The surface of the target that the binder covers is a compact patch built mainly from helices, with one strand and some loop residues at its edge, and it mixes greasy side chains with acidic ones. The target is an SCP2 domain-containing protein from Bacillota, and the stretch modelled here may be only one domain of it. The binder is a nanobody of 118 residues, numbered sequentially along the chain. Every structure described is a computed model, and every outcome is a predicted change in binding, not a measured one.

Target sequence: MTPDGATGSVTADDLTAILEDFKERANENRIVRKMLKDWTRNIQVTATDLGRVWTIVVDNGTVLRIAAGPVEPRHVHIQSDAEALAGIFRGEKNPVEEFSKGNLKFTGSARDEMRIDAVIQYIWDD

Starting binder sequence: EVQLVESGGGLVQPGGSLRLSCAASGYTLRGYAVGWYRQAPGKGREFVAAIGRLGGTDYADSVKGRFTISRDNSKNTVYLQMNSLRAEDTAVYYCAAFRLLTLRNSYWGQGTQVTVSS

In silico complex, binder last:
Amino acid sequence: MTPDGATGSVTADDLTAILEDFKERANENRIVRKMLKDWTRNIQVTATDLGRVWTIVVDNGTVLRIAAGPVEPRHVHIQSDAEALAGIFRGEKNPVEEFSKGNLKFTGSARDEMRIDAVIQYIWDD
Amino acid sequence: EVQLVESGGGLVQPGGSLRLSCAASGYTLRGYAVGWYRQAPGKGREFVAAIGRLGGTDYADSVKGRFTISRDNSKNTVYLQMNSLRAEDTAVYYCAAFRLLTLRNSYWGQGTQVTVSS
């Protein structure tokens, strides 16, 4: 049996791999490293349907690691279902669209949001 | 042509509430950050609150805990809920739409008057 399109079967292991790939791409991108200069943040990512949390740990231009679970202090919190998160961090889904339909919640400053949005944009879109 | 229109201003007693709206015509706001600024007579324009494209927020210290900015992209509108109003909140309130959290290349409304008086 073949599901029609995206199935919602994204697992926690899938998301871990996607976030690790995102980290590698961010660290290899010179423009992204410049955007992250002087910026140290813990970005908590929650897959609401899985009840699972990761933290993207950023230290002054480098995504140091993808932590399993929360890392304090929490500066930014991104909450959505696993499929939306997978699509966003693979550059396949527009986070503004997910937010507009009520499927994504962002907690944090508008300035931190714009920086993260720009980073995703530069990794995936020209 | 791009236009922003503020509404919801008025006269209110201290401790009261008002909800300001910022609506766009000629384009969709979902791709923009939106800020509220205010200007009291004889003073410069000061930052009040901002909301990003994904709902991230910033507030001036003077309004934090009393004002809440929000957005509803389905209605192409940004709101400023103002609670526990004080006389010093009296000003013309302007909304601005921008892609960077600076005022460079921003679009501005004409303003709506908020007066907090006994």
């Amino acid at each position: 049996m073949t599901p029609d399109g995206a199935t919602g079967s994204v697992t926690a292991d899938d998301l871990t791999a996607i976030l690790e790939d995102f980290k590698e791409r961010a660290n290899e991108n010179r423009i992204v490293r410049k955007m992250l200069k002087d910026w140290t943040r813990n970005i908590q990512v929650t897959a609401t349907d899985l009840g699972r949390v990761w933290t993207i740990v950023v230290d002054n231009g480098t995504v140091l690691r993808i932590a399993a679970g929360p890392v304090e202090p929490r500066h930014v919190h991104i909450q959505s279902d696993a499929e939306a998160l997978a699509g966003i961090f693979r550059g396949e889904k527009n986070p503004v669209e997910e937010f507009s339909k009520g499927n994504l919640k962002f907690t944090g400053s508008a300035r931190d949001e714009m920086r993260i949005d720009a980073v995703i944009q530069y990794i995936w879109d020209d | 042509e791009v236009q922003l229109v503020e509404s919801g201003g008025g006269l209110v007693q201290p401790g009261g509430s008002l909800r300001l709206s910022c609506a766009a015509s000629g384009y969709t706001l979902r791709g923009y950050a939106v800020g509220w600024y205010r200007q009291a007579p004889g003073k410069g324009r000061e930052f009040v609150a901002a909301i990003g494209r994904l709902g991230g927020t910033d507030y001036a210290d003077s309004v934090k805990g009393r004002f809440t900015i929000s957005r509803d992209n389905s209605k192409n509108t940004v709101y400023l809920q103002m609670n526990s109003l004080r006389a010093e909140d009296t000003a013309v309130y302007y909304c601005a739409a921008f892609r960077l959290l600076t005022l460079r290349n921003s679009y501005w409304g004409q303003g709506t008057q908020v007066t907090v008086s006994s």

In the starting design, CDR2 makes most of the contacts. Binder Leu54 sits among target Pro95, Val96, Phe99, Phe106 and Glu113. Arg53 packs against target Val96 and forms a salt bridge with Asp117, while the backbones of binder residues 53 to 56 hydrogen-bond to target Glu113. Thr57 pairs backbone to backbone with target Gly108 and Ala110, and the side chain of Asp58 hydrogen-bonds to the backbone of target Ala110 and Arg111. In CDR3, Leu100 and Leu101 rest on target Met114. At the edge, Arg30 reaches target Val96 and Glu97, Arg71 packs on Phe99, and Asn73 hydrogen-bonds to Ser100.

The first variant carries lysine in place of Arg53 and tyrosine in place of Leu100. With this pair, binding is predicted to improve, and the variant becomes the best design so far. Lys53 keeps every contact of the arginine, including the salt bridge with target Asp117, as its matching positive charge would allow. Tyr100 touches target Met114 only lightly, less than the leucine did, so the contacts do not explain the gain.

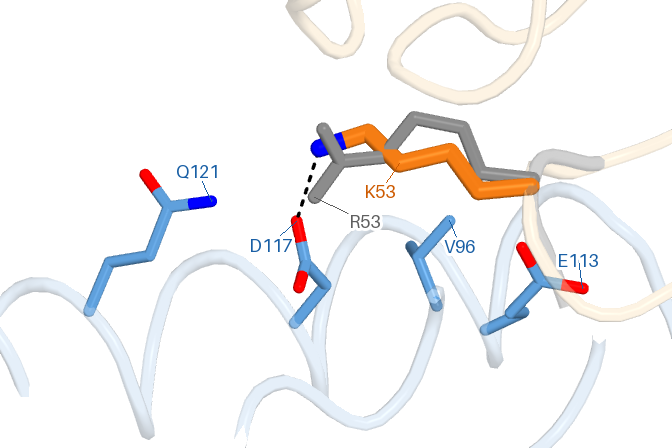
Lysine in place of binder Arg53, near target Val96, Glu113 and Asp117, with the old side chain in gray, the new one in orange and the target's residues in blue. Throughout, dashed lines are the polar contacts of just the one model drawn; the text counts only contacts that most of the models share.

The next variant places arginine in place of Leu54 and methionine in place of Phe98. Scoring this pair suggests much poorer binding to the target, and the best design so far stands. Leu54 is packed among target Pro95, Val96, Phe106 and Glu113, whereas Phe98 only grazes Met114. The model finds no arrangement of the variant that can be trusted. A long, charged side chain probably suits the greasy part of this site badly, but the two substitutions are not separated.

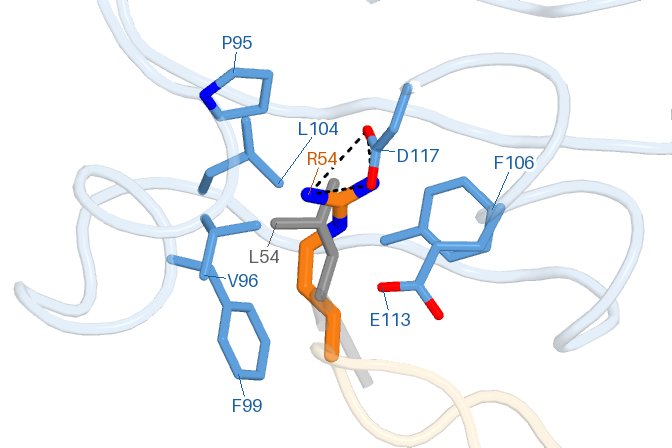
Arginine in place of binder Leu54, beside target Pro95, Val96, Phe99, Phe106 and Glu113.

A single substitution follows, alanine in place of Gly52. It likely makes the binder tighter than the best design so far, and it is carried forward. Gly52 merely brushes target Ala110 and Glu113; Ala52 packs against both, and its added methyl group is the likely benefit. The gain comes despite losses at the edge, where Arg30 gives up its salt bridge with target Glu97, Arg71 its packing on Phe99 and Asn73 its hydrogen bond to Ser100.

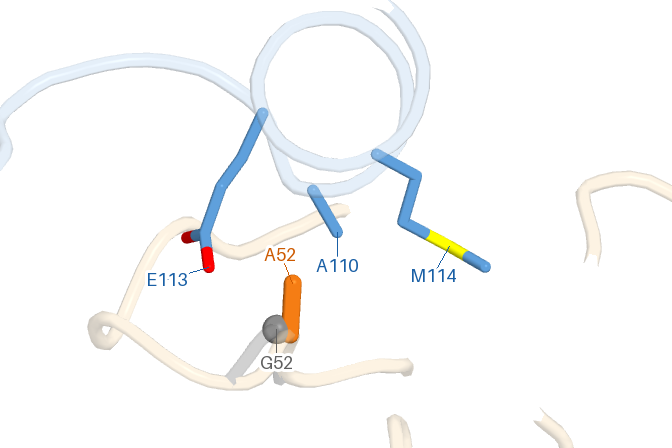
Alanine in place of binder Gly52, facing target Ala110, Glu113 and Met114.

Another single substitution puts tyrosine in place of Asp58. The interface score for this variant against the target is likely far worse than that of the best design so far, which is kept. Asp58 packs on target Ser109 and Ala110, and its side chain hydrogen-bonds to the backbone of Ala110 and Arg111. With tyrosine, no reliable arrangement emerges. The probable reason is the loss of a small, negatively charged side chain for a bulky, neutral one.

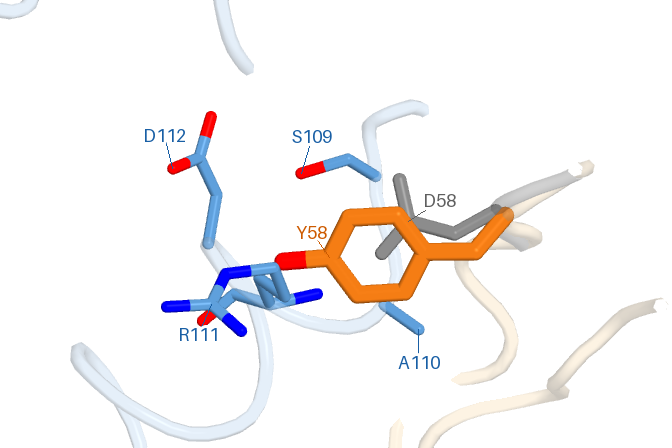
Tyrosine in place of binder Asp58, laid onto the pose of the earlier design, near target Ser109, Ala110 and Arg111.

Three substitutions come next: serine in place of Arg30, glycine in place of Leu103 and glutamate in place of Arg104. With them, binding is predicted to improve, and the variant becomes the best design so far. Arg30 packs on target Val96, while Ser30 touches it only in passing. Residues 103 and 104 have no lasting contact with the target before or after. Since the contacts show only a small loss, they leave the gain unexplained.

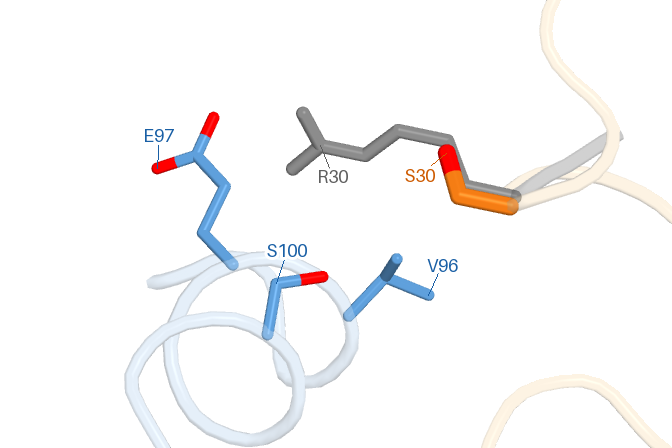
Serine in place of binder Arg30, near target Val96, Glu97 and Ser100.

The following variant combines leucine in place of Ser30, phenylalanine in place of Ile51 and leucine in place of Ala52. Scoring the trio suggests much poorer binding to the target, so the best design so far remains. Ser30 and Ile51 touch the target lightly, at Val96 and Ala110 respectively, but Ala52 packs on Ala110 and Glu113. The variant gives no dependable model of the interface. Crowding from the larger side chains is a plausible cause, though no single one can be blamed.

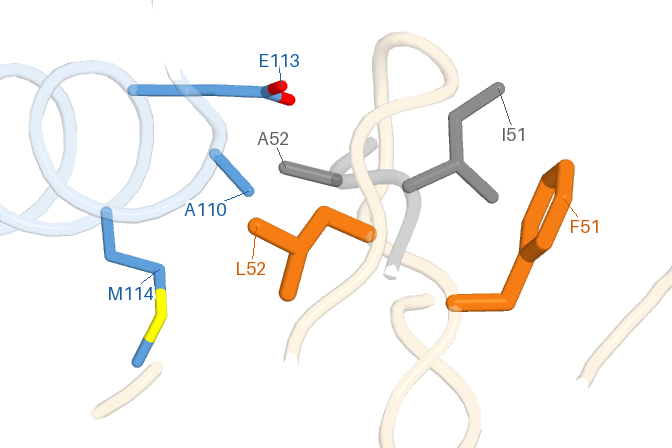
Leucine in place of binder Ala52 and phenylalanine in place of Ile51, near target Ala110, Glu113 and Met114.

Aspartate in place of Asn105 is tested alone. It likely makes the binder neither tighter nor looser than the best design so far, which is retained without it. Neither side chain has a steady contact with the target, which fits the flat result.

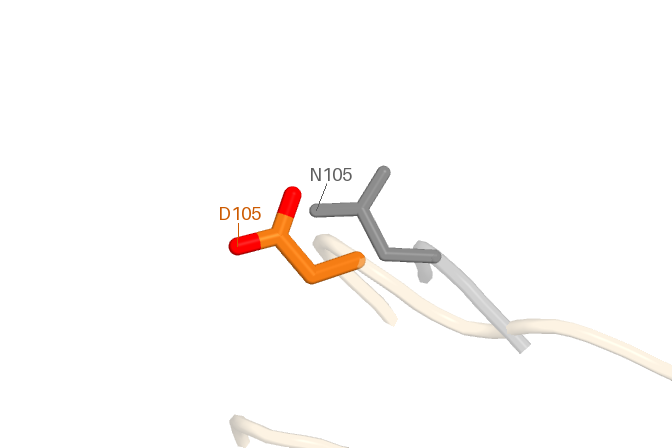
Aspartate in place of binder Asn105, with no target residue close enough to be drawn.

The next variant has isoleucine in place of Ala52, arginine in place of Thr57 and aspartate in place of Tyr100. Its interface score against the target is likely far worse than that of the best design so far, which stays in place. Ala52 packs on target Ala110 and Glu113, Thr57 pairs through its backbone with Gly108 and Ala110, and Tyr100 lightly touches Met114. None of this can be followed into the variant, whose modelled pose is unreliable. Added bulk at 52 may contribute, but the three changes are not told apart.

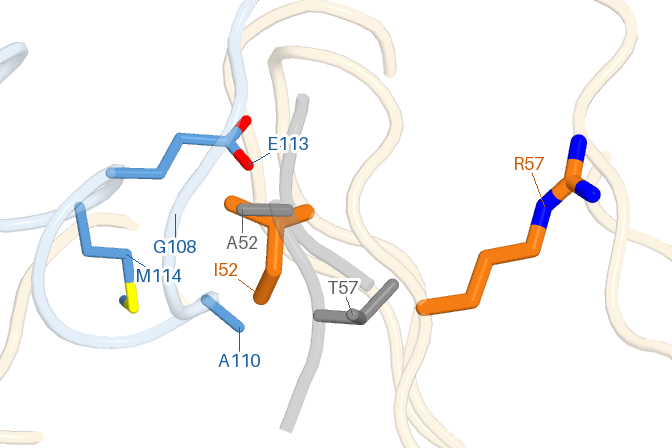
Isoleucine in place of binder Ala52 and arginine in place of Thr57, near target Gly108, Ala110, Glu113 and Met114.

Now asparagine stands in place of Gly31, isoleucine in place of Leu54 and aspartate in place of Arg99. With these substitutions, binding is predicted to improve, and the variant becomes the best design so far. Ile54 reproduces all the contacts of Leu54, from target Pro95 and Val96 to Leu104 and Glu113. Asn31 makes no steady contact, and Asp99 loses a slight one with Met114. The visible gain is at unchanged Tyr100, which now packs on target Met114 and Asp117 and hydrogen-bonds to Asp117. That may explain the improvement, but which substitution brings it about is unclear.

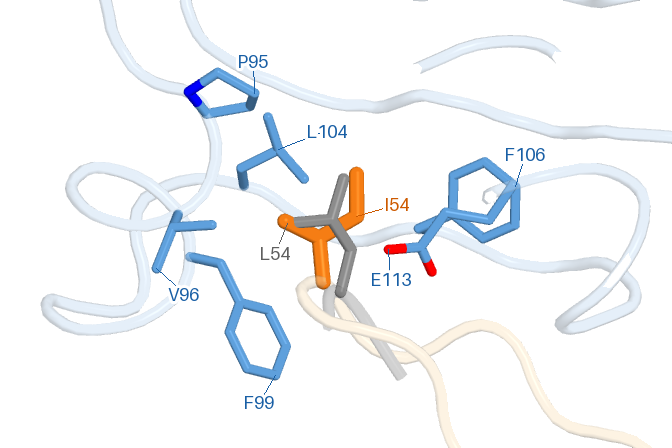
Isoleucine in place of binder Leu54, among target Pro95, Val96, Phe99, Leu104, Phe106 and Glu113.

Histidine in place of Ile54 is a single substitution. Scoring it suggests much poorer binding to the target, and the best design so far is unchanged. Ile54 is surrounded by target Pro95, Val96, Phe99, Leu104 and Phe106, with Glu113 alongside. Histidine yields no trustworthy pose, likely because its polar ring is a poor match for such greasy surroundings.

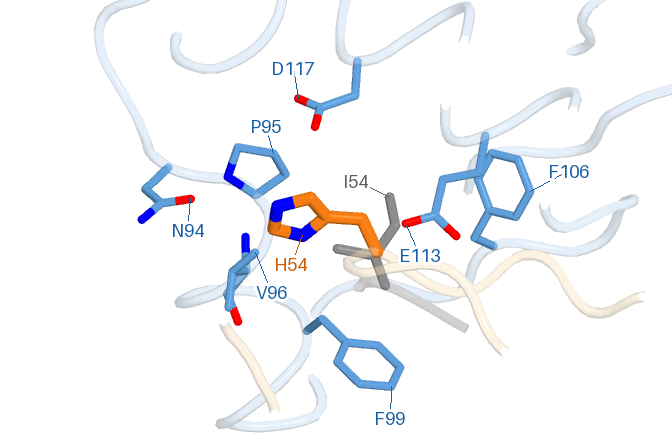
Histidine in place of binder Ile54, laid onto the pose of the earlier design, near target Pro95, Val96, Phe99, Phe106 and Glu113.

Another variant has leucine in place of Ile54, valine in place of Gly55 and proline in place of Asp58. The trio likely makes the binder far looser than the best design so far, which is kept. Gly55 hydrogen-bonds through its backbone to target Glu113, and Asp58 through its side chain to the backbone of Ala110 and Arg111. The variant has no credible interface model. Proline cannot replace the aspartate's charged, hydrogen-bonding group, which may matter here, but the shares of the three changes stay unknown.

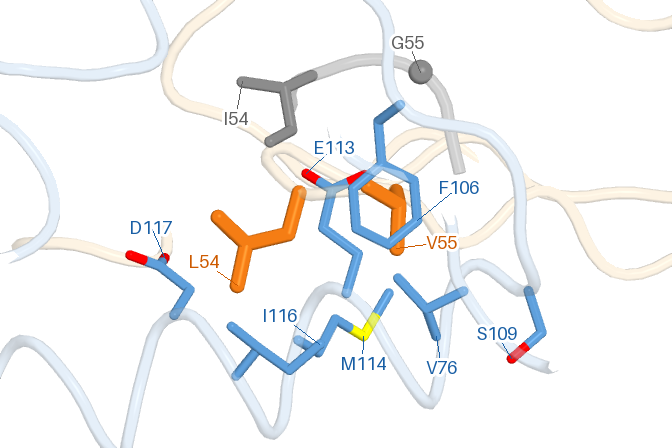
Leucine in place of binder Ile54 and valine in place of Gly55, laid onto the pose of the earlier design, near target Phe106, Ser109, Glu113 and Met114.

Alanine in place of Gly56, tryptophan in place of Phe98 and methionine in place of Tyr100 are combined next. The interface score for this variant is likely far worse than that of the best design so far, which stands. Ala56 keeps its backbone bond to target Glu113 and adds packing on Phe106, Ala110 and Glu113, yet neighbouring Thr57 loses both backbone bonds, to Gly108 and Ala110. Trp98 still packs on Met114. Met100 also holds Met114 but loses Asp117, probably because it lacks tyrosine's hydroxyl. Either loss could weigh on the result.

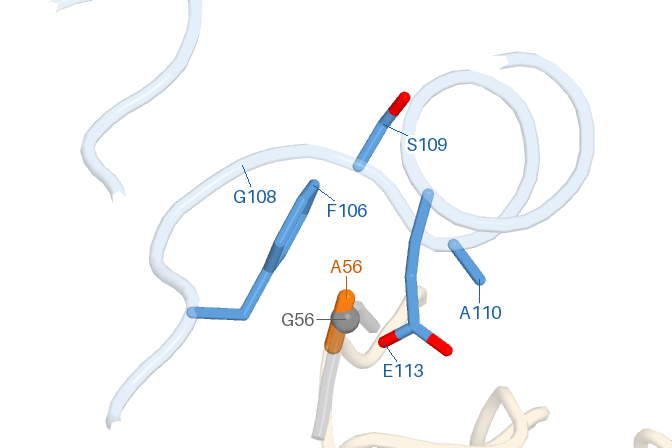
Alanine in place of binder Gly56, near target Phe106, Gly108, Ala110 and Glu113.

The next variant carries threonine in place of Ser30, serine in place of Gly56 and tryptophan in place of Tyr100. With these changes, binding is predicted to weaken greatly, and the best design so far remains. Thr30 touches target Val96 as lightly as serine did. Ser56 packs on Phe106, Ala110 and Glu113 and adds a side-chain hydrogen bond to Glu113, but Gly55 loses its bond to Glu113 and Thr57 both of its own. Trp100 shifts to Met114 and Arg115, leaving Asp117. The new contacts apparently do not make up for those lost.

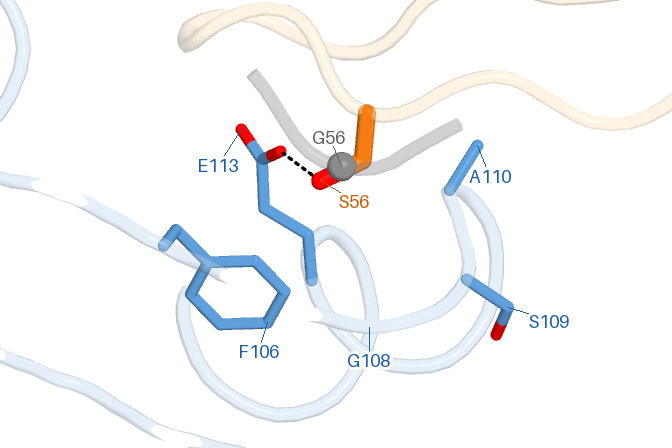
Serine in place of binder Gly56, near target Phe106, Gly108, Ala110 and Glu113.

Alanine in place of Gly56 returns, now with tryptophan in place of Tyr100 and isoleucine in place of Leu101. Scoring the combination suggests much poorer binding to the target, and the best design so far holds its place. Ala56 again gains packing while Thr57 again loses both backbone bonds. Trp100 packs on target Arg111, Met114 and Arg115 but not Asp117, and Ile101 keeps Ala118 while losing Gln121. These losses plausibly outweigh the added packing, though their shares cannot be divided.

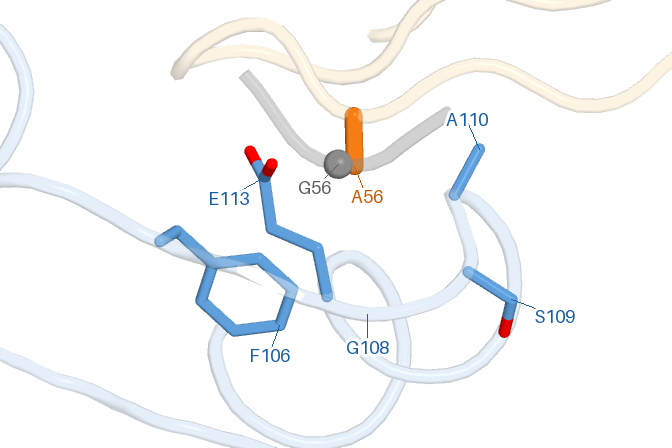
Alanine in place of binder Gly56, alongside target Phe106, Ser109, Ala110 and Glu113.

The last variant pairs threonine in place of Ala33 with phenylalanine in place of Ala52. It likely makes the binder far looser than the best design so far, which is not replaced. Ala33 lightly touches target Met114, and Ala52 packs on Ala110, Glu113 and Met114. No pose of the variant is dependable. Both new side chains are larger, so crowding is again a reasonable guess.

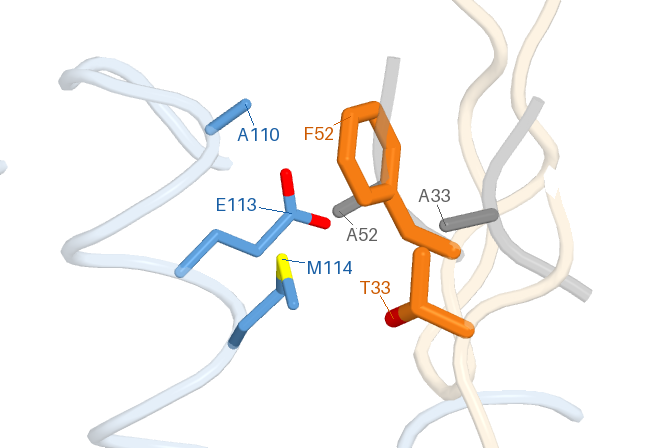
Phenylalanine in place of binder Ala52 and threonine in place of Ala33, near target Ala110, Glu113 and Met114.

The overall best is therefore the variant that introduced Asn31, Ile54 and Asp99, which also carries Ser30, Ala52, Lys53, Tyr100, Gly103 and Glu104 from earlier steps. It is predicted to bind far better than the starting design, with a confidently modelled interface.

Final binder sequence: EVQLVESGGGLVQPGGSLRLSCAASGYTLSNYAVGWYRQAPGKGREFVAAIAKIGGTDYADSVKGRFTISRDNSKNTVYLQMNSLRAEDTAVYYCAAFDYLTGENSYWGQGTQVTVSS

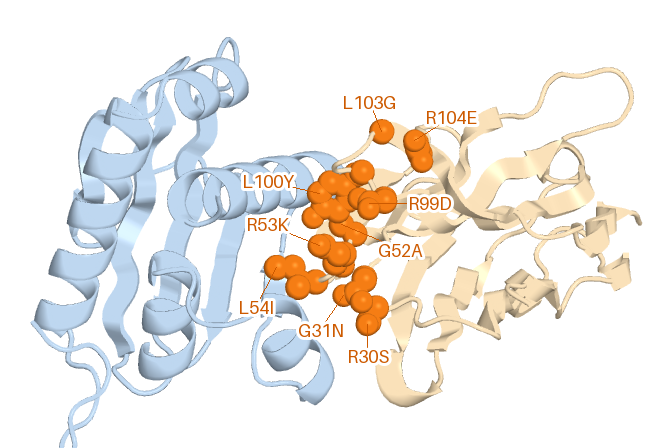
The whole final complex, with the target in pale blue, the binder in pale orange and the side chains that differ from the start as orange spheres.

The predictions favor a binder that fills the greasy part of this site from position 54 with a branched aliphatic side chain. Leucine and isoleucine make the same contacts there; histidine alone fares far worse, and arginine does so in company. Position 52 favors alanine, which improves on glycine by itself, while leucine, isoleucine and phenylalanine appear only in poor combinations. Position 53 suits a positive charge facing target Asp117, and either arginine or lysine supplies it.

Aspartate at 58 looks important, since tyrosine alone is heavily penalized and proline fares no better in a group. Glycine at 56 is best kept: alanine and serine add contacts, but each time the backbone pairing of Thr57 disappears. Those variants also change Tyr100, so the blame stays shared. Tyrosine at 100 is favored for reaching both Met114 and Asp117, whereas aspartate, methionine and tryptophan occur only in weaker combinations. Away from the contact surface, position 105 tolerates asparagine or aspartate equally. The main things to avoid are polar or charged groups at 54, bulk at 52 and the loss of aspartate at 58.